The target was the HTH asnC-type domain-containing protein from Methylobacterium variabile.

Target sequence: MKLTNLDGRIIKLLSEDSRMPALRIAELLGEPESTVRGRINRLVEAKVIEFVAQTNPIEMGFSTWVMIGLKVVLADLSTIVAELEALDEVYFVAMTTGGYDVMFNAVFENNTELHRFIVEKLGAIDGIRETNTFHYLAVPKRKIAFLPISDHDKATERKRGTQA

Starting binder: SIDVRNMSPEEFLEFLEQLFNQLLREAEEAAEEDAAARSEGGRRARRRRIRAPLRRFFDEWEAAH

In silico complex, binder last:
């Protein structure tokens, strides 16, 4: 789907307040409400945006929050990813380049539950060669609402081109 | 021998991860030397060799806490 300038402005407002009514968005942008509603519907249908409640694990009582990096036997990669996807404690799984083959994020009520997870879940997965756990000390930014890529930096450079 | 009963949760986590990585390295070395280790029976034996020490220390630590 090709995004318009209007789409980007709608997405920006929704990233700040996902419950903002289409009428209010239309008023702020100087557009007809039906046009804004139509663009939002298309954005949802195309899976460009998704409306979900984002929760705060700390406030829900998950006191242990980690990212775990794995080195794996390459032949087992797809199976390992599938096994991780099935674990309730795991909410994000990525295959990566660099020093790890898989990185995933998980939350636990406390460190004892993380110990149990290592013993019972990770210990049961074939093909893991190495694991490294990173405890989040703080997560000051969790925003995943991305704005469309634009020529904004190039336009800024043209305005500032005499300062290079 | 290491006595895990007096470890804090943080100390025990570090111990557990180090032990896990040691067991993973040992299992990889064994598999490189024995093609039978790649069979289903060998994979089940590998899982047991890794999980059993982890579970034993975890149970010991948990009982003390």
């Amino acid at each position: 789907m090709k995004l318009t300038n209007l789409d980007g402005r709608i997405i920006k407002l929704l990233s700040e307040d996902s419950r903002m009514p289409a009428l209010r968005i239309a008023e702020l942008l100087g557009e007809p409400e039906s046009t804004v509603r139509g663009r939002i519907n298309r954005l949802v249908e195309a899976k460009v945006i998704e409306f979900v409640a984002q929760t705060n694990p700390i406030e829900m009582g998950f006191s242990t929050w980690v990212m775990i990096g794995l080195k794996v036997v390459l032949a087992d990669l797809s199976t390992i990813v599938a096994e991780l996807e099935a674990l309730d404690e795991v909410y994000f799984v990525a295959m990566t380049t660099g020093g790890y083959d898989v990185m995933f994020n998980a939350v636990f009520e406390n460190n004892t539950e993380l110990h149990r997870f290592i013993v019972e879940k990770l210990g049961a997965i074939d093909g893991i060669r190495e694991t490294n756990t990173f405890h989040y000390l703080a997560v000051p930014k969790r925003k995943i609402a991305f704005l469309p890529i634009s020529d904004h930096d190039k336009a800024t450079e043209r305005k500032r081109g005499t300062q290079a | 021998s290491i006595d895990v009963r007096n470890m804090s949760p943080e100390e025990f986590l570090e111990f557990l991860e180090q032990l896990f990585n040691q067991l993973l390295r040992e299992a990889e070395e064994a598999a490189e030397e024995d093609a039978a280790a790649r069979s289903e029976g060998g994979r089940r034996a590998r899982r047991r060799r890794i999980r059993a020490p982890l579970r034993r220390f975890f149970d010991e630590w948990e009982a003390a806490h």

All the structures and binding effects here were predicted by computation, and none was measured in a laboratory.

The first round made the binder replacements F12Y, L13Q and R51A. In helix 1, F12 lay against target H115, and L13 against L114, H115 and H135. In helix 2, R51 touched target G123 and A124 and hydrogen-bonded to the V119 backbone. With these replacements, the complex was predicted to be far less stable. No reliable pose emerged, so the cause stayed unclear.

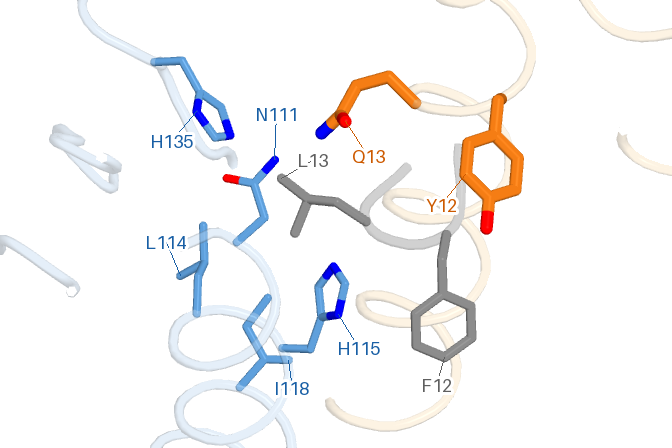
L13Q and F12Y overlaid on the earlier pose near target L114, H115 and H135, with old side chains gray, new ones orange and target residues blue. The close-ups each come from a single predicted structure, whose polar contacts are dashed; the text follows the consensus of the predictions, so the two can differ.

Round two returned to L13 with L13H, adding A35P in a loop with no steady target contact. The computed verdict was a gain, and this became the working design. H13 kept target L114 and H115 and touched T133 instead of H135, while binder P9 traded its hydrogen bond to H115 for contact with N111. A polar ring may have suited this partly polar patch, though the proline could also have contributed.

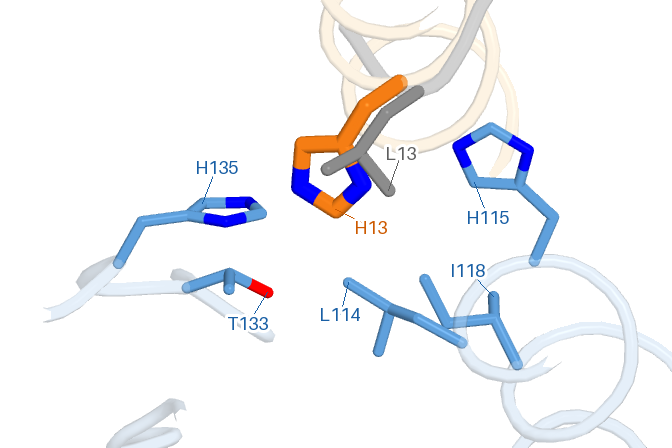
L13H beside target L114, H115, T133 and H135.

Next came F12N, L24A and R47K. F12 rested on target H115, L24 on I128 and R129, and R47 touched A124 and formed a salt bridge with D126. Predicted affinity turned out far lower, and the binder could not be placed with confidence. Lysine kept the charge, so shrinking the hydrophobic side chains seemed the likelier cause.

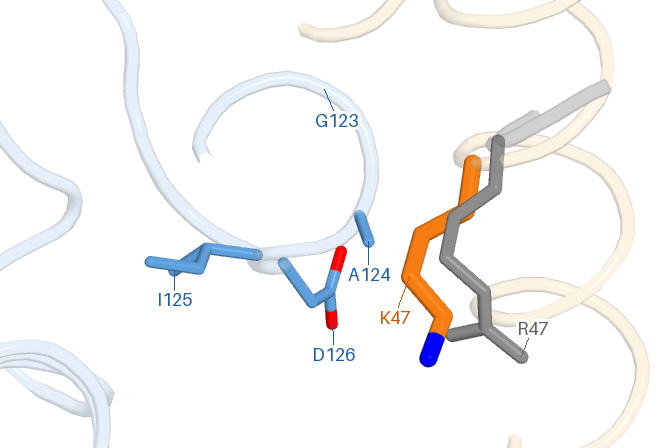
R47K near target A124 and D126.

Round four paired E17N with R51W. E17 lay along the target strand at T131 and N132, hydrogen-bonding to the backbone and side chain of T133, while R51 touched G123 and A124. This variant was expected to bind far more weakly than the working design. Its pose was uncertain, but asparagine may have been too short, or tryptophan too bulky.

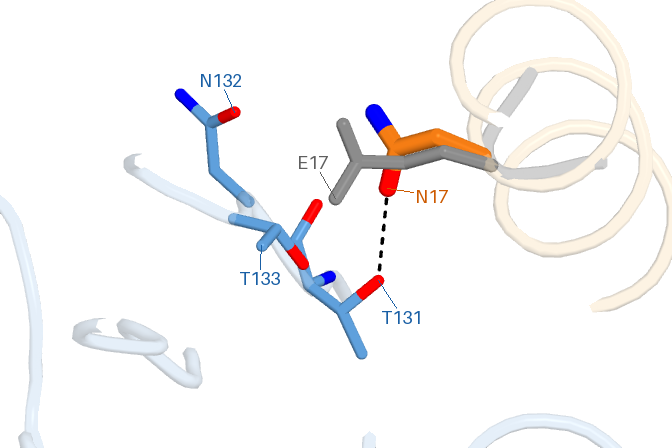
E17N near target T131, N132 and T133.

Round five revisited those sites with E17Y and R51D, and added L24N at the contact with target I128 and R129. The modelled complex was far less stable, with no dependable pose. Losing the glutamate's hydrogen bonds or the leucine's hydrophobic surface could each have mattered.

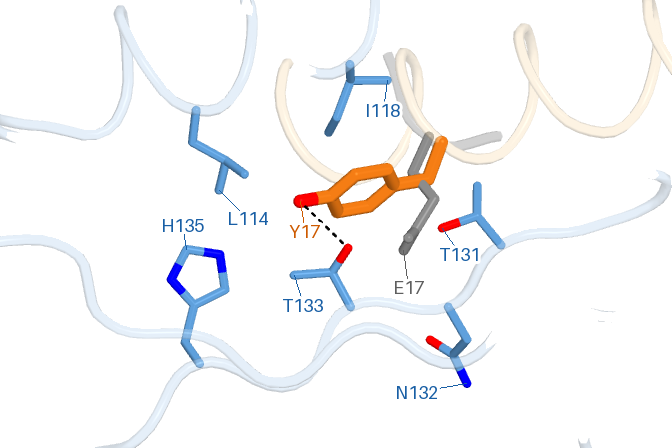
E17Y near target T131, N132 and T133.

Round six made E40P, R46Q and F57Y in helix 2. Only R46 had steady contacts, a salt bridge to target D126 and a hydrogen bond to the I128 backbone. The prediction came out as a gain, and all three joined the working design. None of the new residues held onto the target, and binder R43 also lost its bridge to D126. The contacts did not explain the gain, but R46 was evidently dispensable.

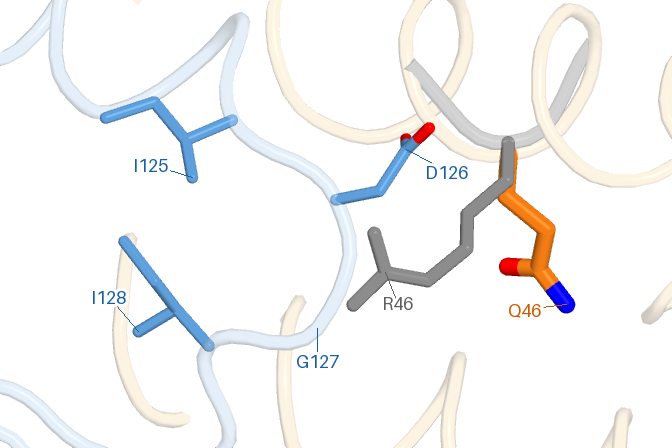
R46Q near target D126 and I128.

Then came L16M, E17Q and R47I. L16 sat against target H115, I118 and V119, E17 bonded to T133, and R47 paired with D126. Computed affinity fell sharply, leaving no trustworthy pose. Removing the charges that faced T133 and D126 was one possible reason.

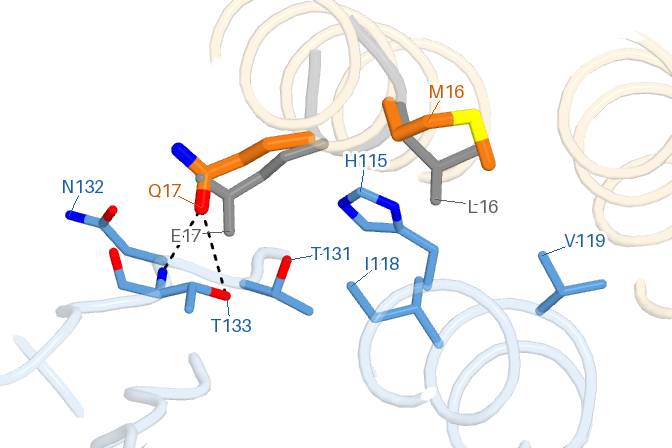
E17Q and L16M near target H115, I118, V119 and T133.

Round eight combined F12H, at the contact with target H115, and R43S, where arginine bridged to target D76 and touched D126. Much weaker binding was expected of this variant. H12 kept H115 and gained a hydrogen bond to it, but S43 only grazed D126, and binder H13 and W61 lost L114 and T112, respectively. The added bonding apparently could not offset the lost bridge and packing.

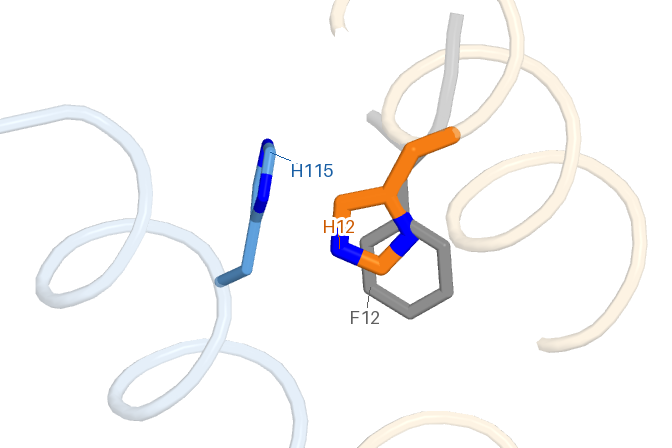
F12H beside target H115.

Round nine tried L16M, F20Q and E62Q. L16 covered target H115, I118 and V119, F20 nestled among I118, L122, G123 and T131, and E62 bridged to R116. The complex was predicted to be much less stable, and no convincing pose was found. Glutamine was plausibly a poor substitute for an aromatic ring in that largely hydrophobic hollow, though it was not tested alone.

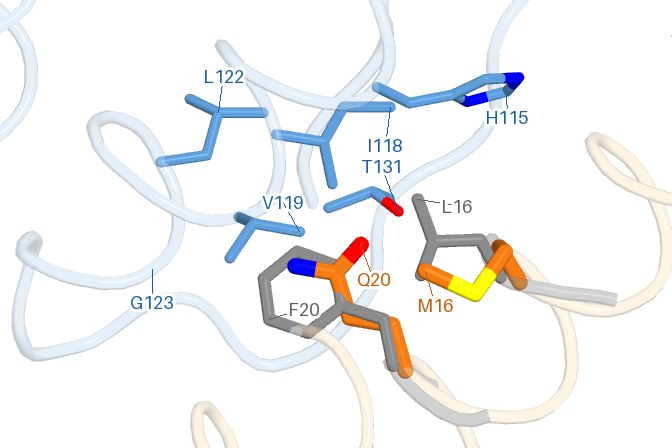
F20Q and L16M near target I118, V119, L122 and T131.

Round ten made E10Q and E14R in helix 1, where E10 just brushed target N111 and E14 had no steady partner. The computed verdict was roughly neutral, and the working design stayed. Contacts were unchanged, suggesting that charge mattered little at these peripheral positions.

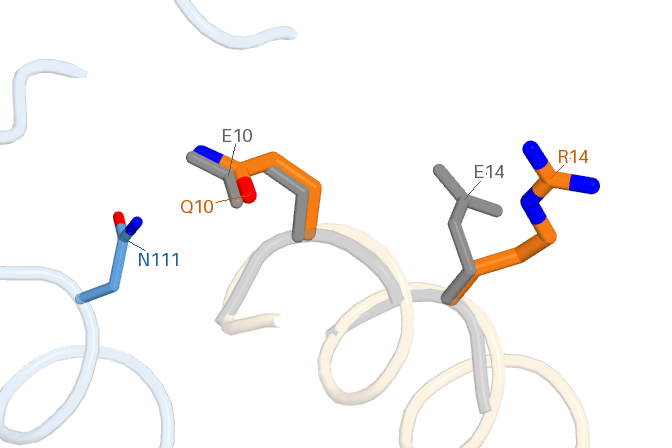
E10Q and E14R with target N111.

Next were F12R, L54A and E62I, whose original residues met target H115, V119 and R116, respectively. Predicted affinity ended up far lower. Without a credible pose, the loss of hydrophobic cover could not be separated from the loss of the R116 salt bridge.

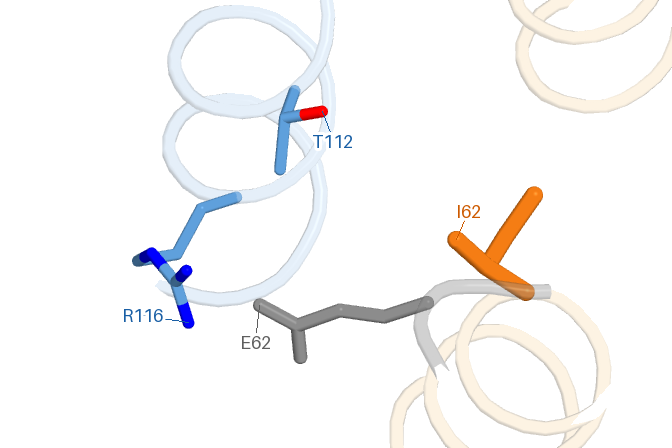
E62I overlaid on the earlier pose near target T112 and R116.

Round twelve combined E17Q, at the hydrogen bonds to target T133, with P40E and A64S, both without steady contacts. One would expect this variant to bind far more weakly. Q17 kept a hydrogen bond to T133 but lost the backbone bond and the packing on T131 and N132. A carboxylate can accept bonds at both oxygens, which probably suited this strand, although undoing the proline may also have hurt.

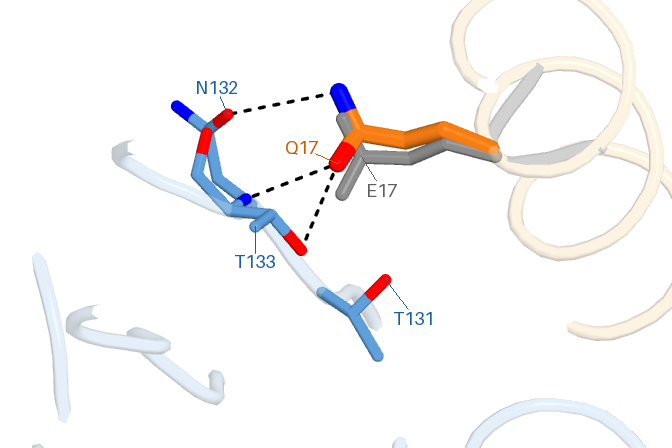
E17Q beside target T131, N132 and T133.

Round thirteen made N21R and E28D in helix 1. N21 touched target E130 and hydrogen-bonded to the T131 backbone, and E28 lay against R129. The modelled complex became much less stable. D28 formed a salt bridge with R129, but R21 merely leaned on T131, and binder L16 lost I118. The compact asparagine may have fitted the strand better than a long arginine.

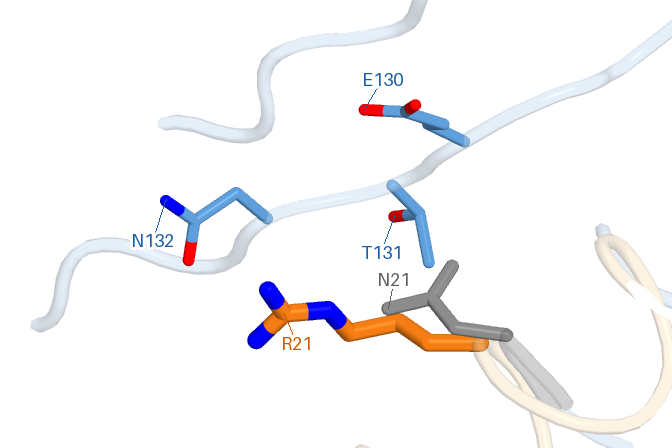
N21R beside target E130, T131 and N132.

Then came L16Q, R47L and L54I. L16 contacted target H115, I118 and V119, R47 touched A124 and bridged to D126, and L54 met V119. The predicted result was a large loss. I54 kept V119, but Q16 gave it up while hydrogen-bonding to the H115 backbone, and L47 lay along A124 to D126 with no charge to offer. A polar group on a hydrophobic patch and the missing bridge were both plausible causes.

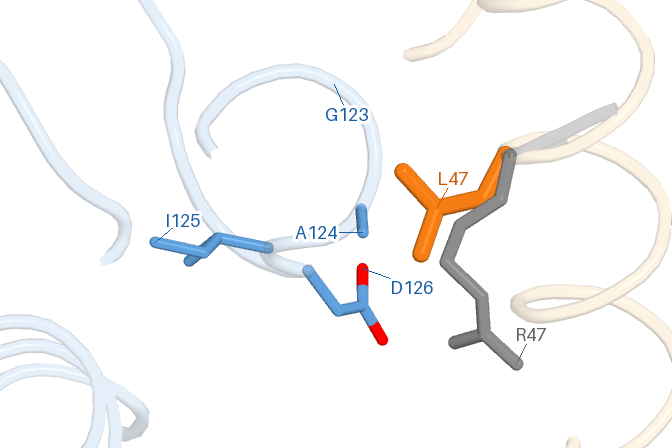
R47L beside target A124, I125 and D126.

Round fifteen made P53T, F58N and H65Q. F58, in helix 2, spread over target T112, H115, R116 and V119, while the others had no steady contacts. Computed affinity turned out higher, and all three entered the working design. N58 touched only V119, and binder R43 regained its bridge to D126. Removing a proline from within the helix may have steadied it, but no replacement could be credited alone.

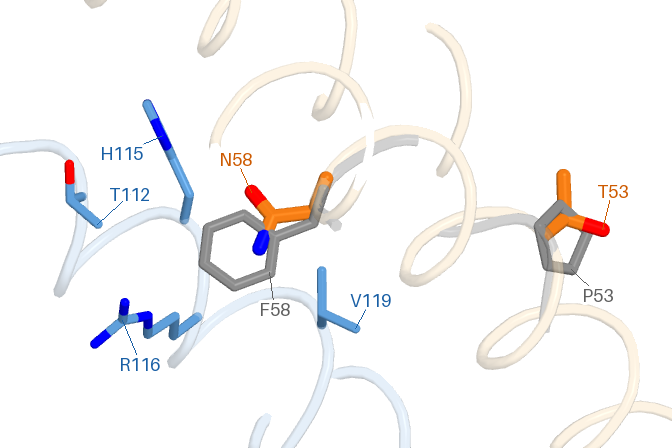
F58N and P53T with target T112, H115, R116 and V119.

Round sixteen paired L16I, on target H115, I118 and V119, with F20Y, among I118, L122, G123 and T131. This variant was expected to bind more weakly. Y20 kept its neighbors and added a hydrogen bond to the L122 backbone, whereas I16 lost all steady contact. Isoleucine, which branches close to the backbone, perhaps lacked leucine's reach.

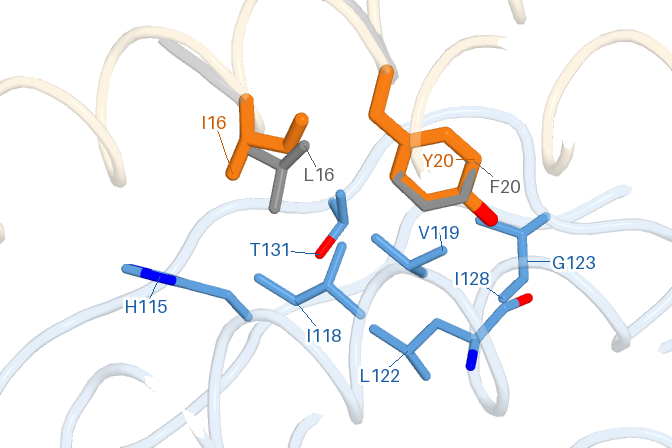
F20Y and L16I near target H115, I118, V119 and L122.

Round seventeen tried E17H and N58I. E17 now hydrogen-bonded to the backbones of target N132 and T133 and to the T133 side chain, and N58 touched V119. The complex was predicted to be far less stable. I58 added contact with H115, but H17 bonded only to T131, and binder H13 lost its hydrogen bond to T133. Again, the glutamate's grip on the strand seemed hard to replace.

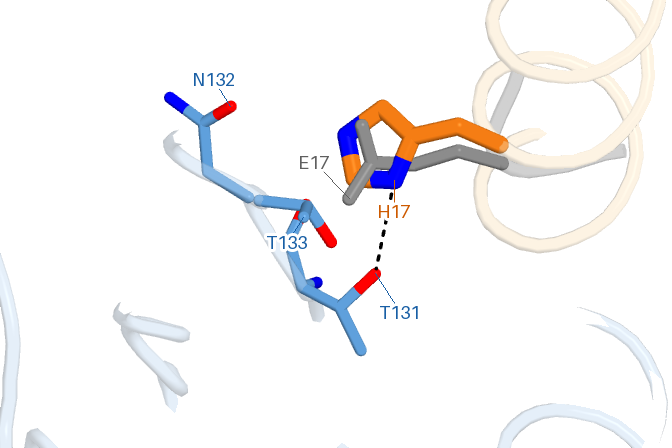
E17H beside target T131, N132 and T133.

The best design was therefore the one from round fifteen, carrying L13H, A35P, E40P, R46Q, P53T, F57Y, F58N and H65Q. It had a confidently modelled interface and was predicted to bind far better than the start.

Final binder: SIDVRNMSPEEFHEFLEQLFNQLLREAEEAAEEDPAARSPGGRRAQRRRIRATLRRYNDEWEAAQ

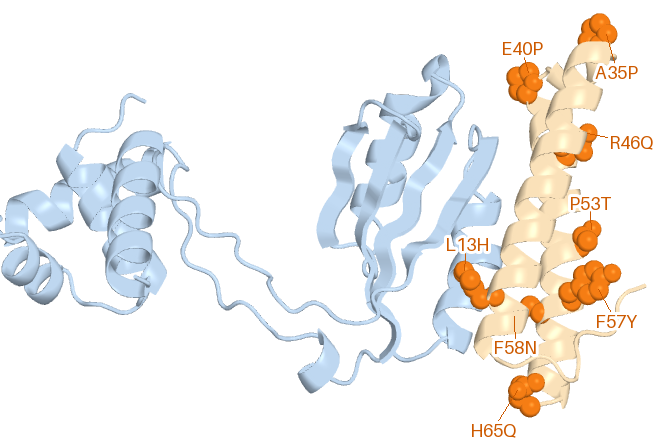
The final complex, with the target pale blue, the binder pale orange and side chains that differ from the start as orange spheres.

The predictions favored a hydrophobic center, with binder F12, L16, F20 and L54 covering the target helix from H115 to G123, and L24 on I128. Beside it, they favored polar side chains matched to the target strand: histidine at 13 and glutamate at 17 for T133, and asparagine at 21 for the T131 backbone. Around the rim, the best design kept R43 and R47 facing target D76 and D126, R51 over G123 and A124, E28 facing R129, and E62 facing R116. Binder positions 10, 14, 46 and 58 tolerated change.

Because replacements came in groups, these preferences remained inferences. The predictions argued against replacing E17, making the hydrophobic center smaller or more polar, or removing the charges at 43, 47 and 62, even when a new hydrogen bond appeared elsewhere.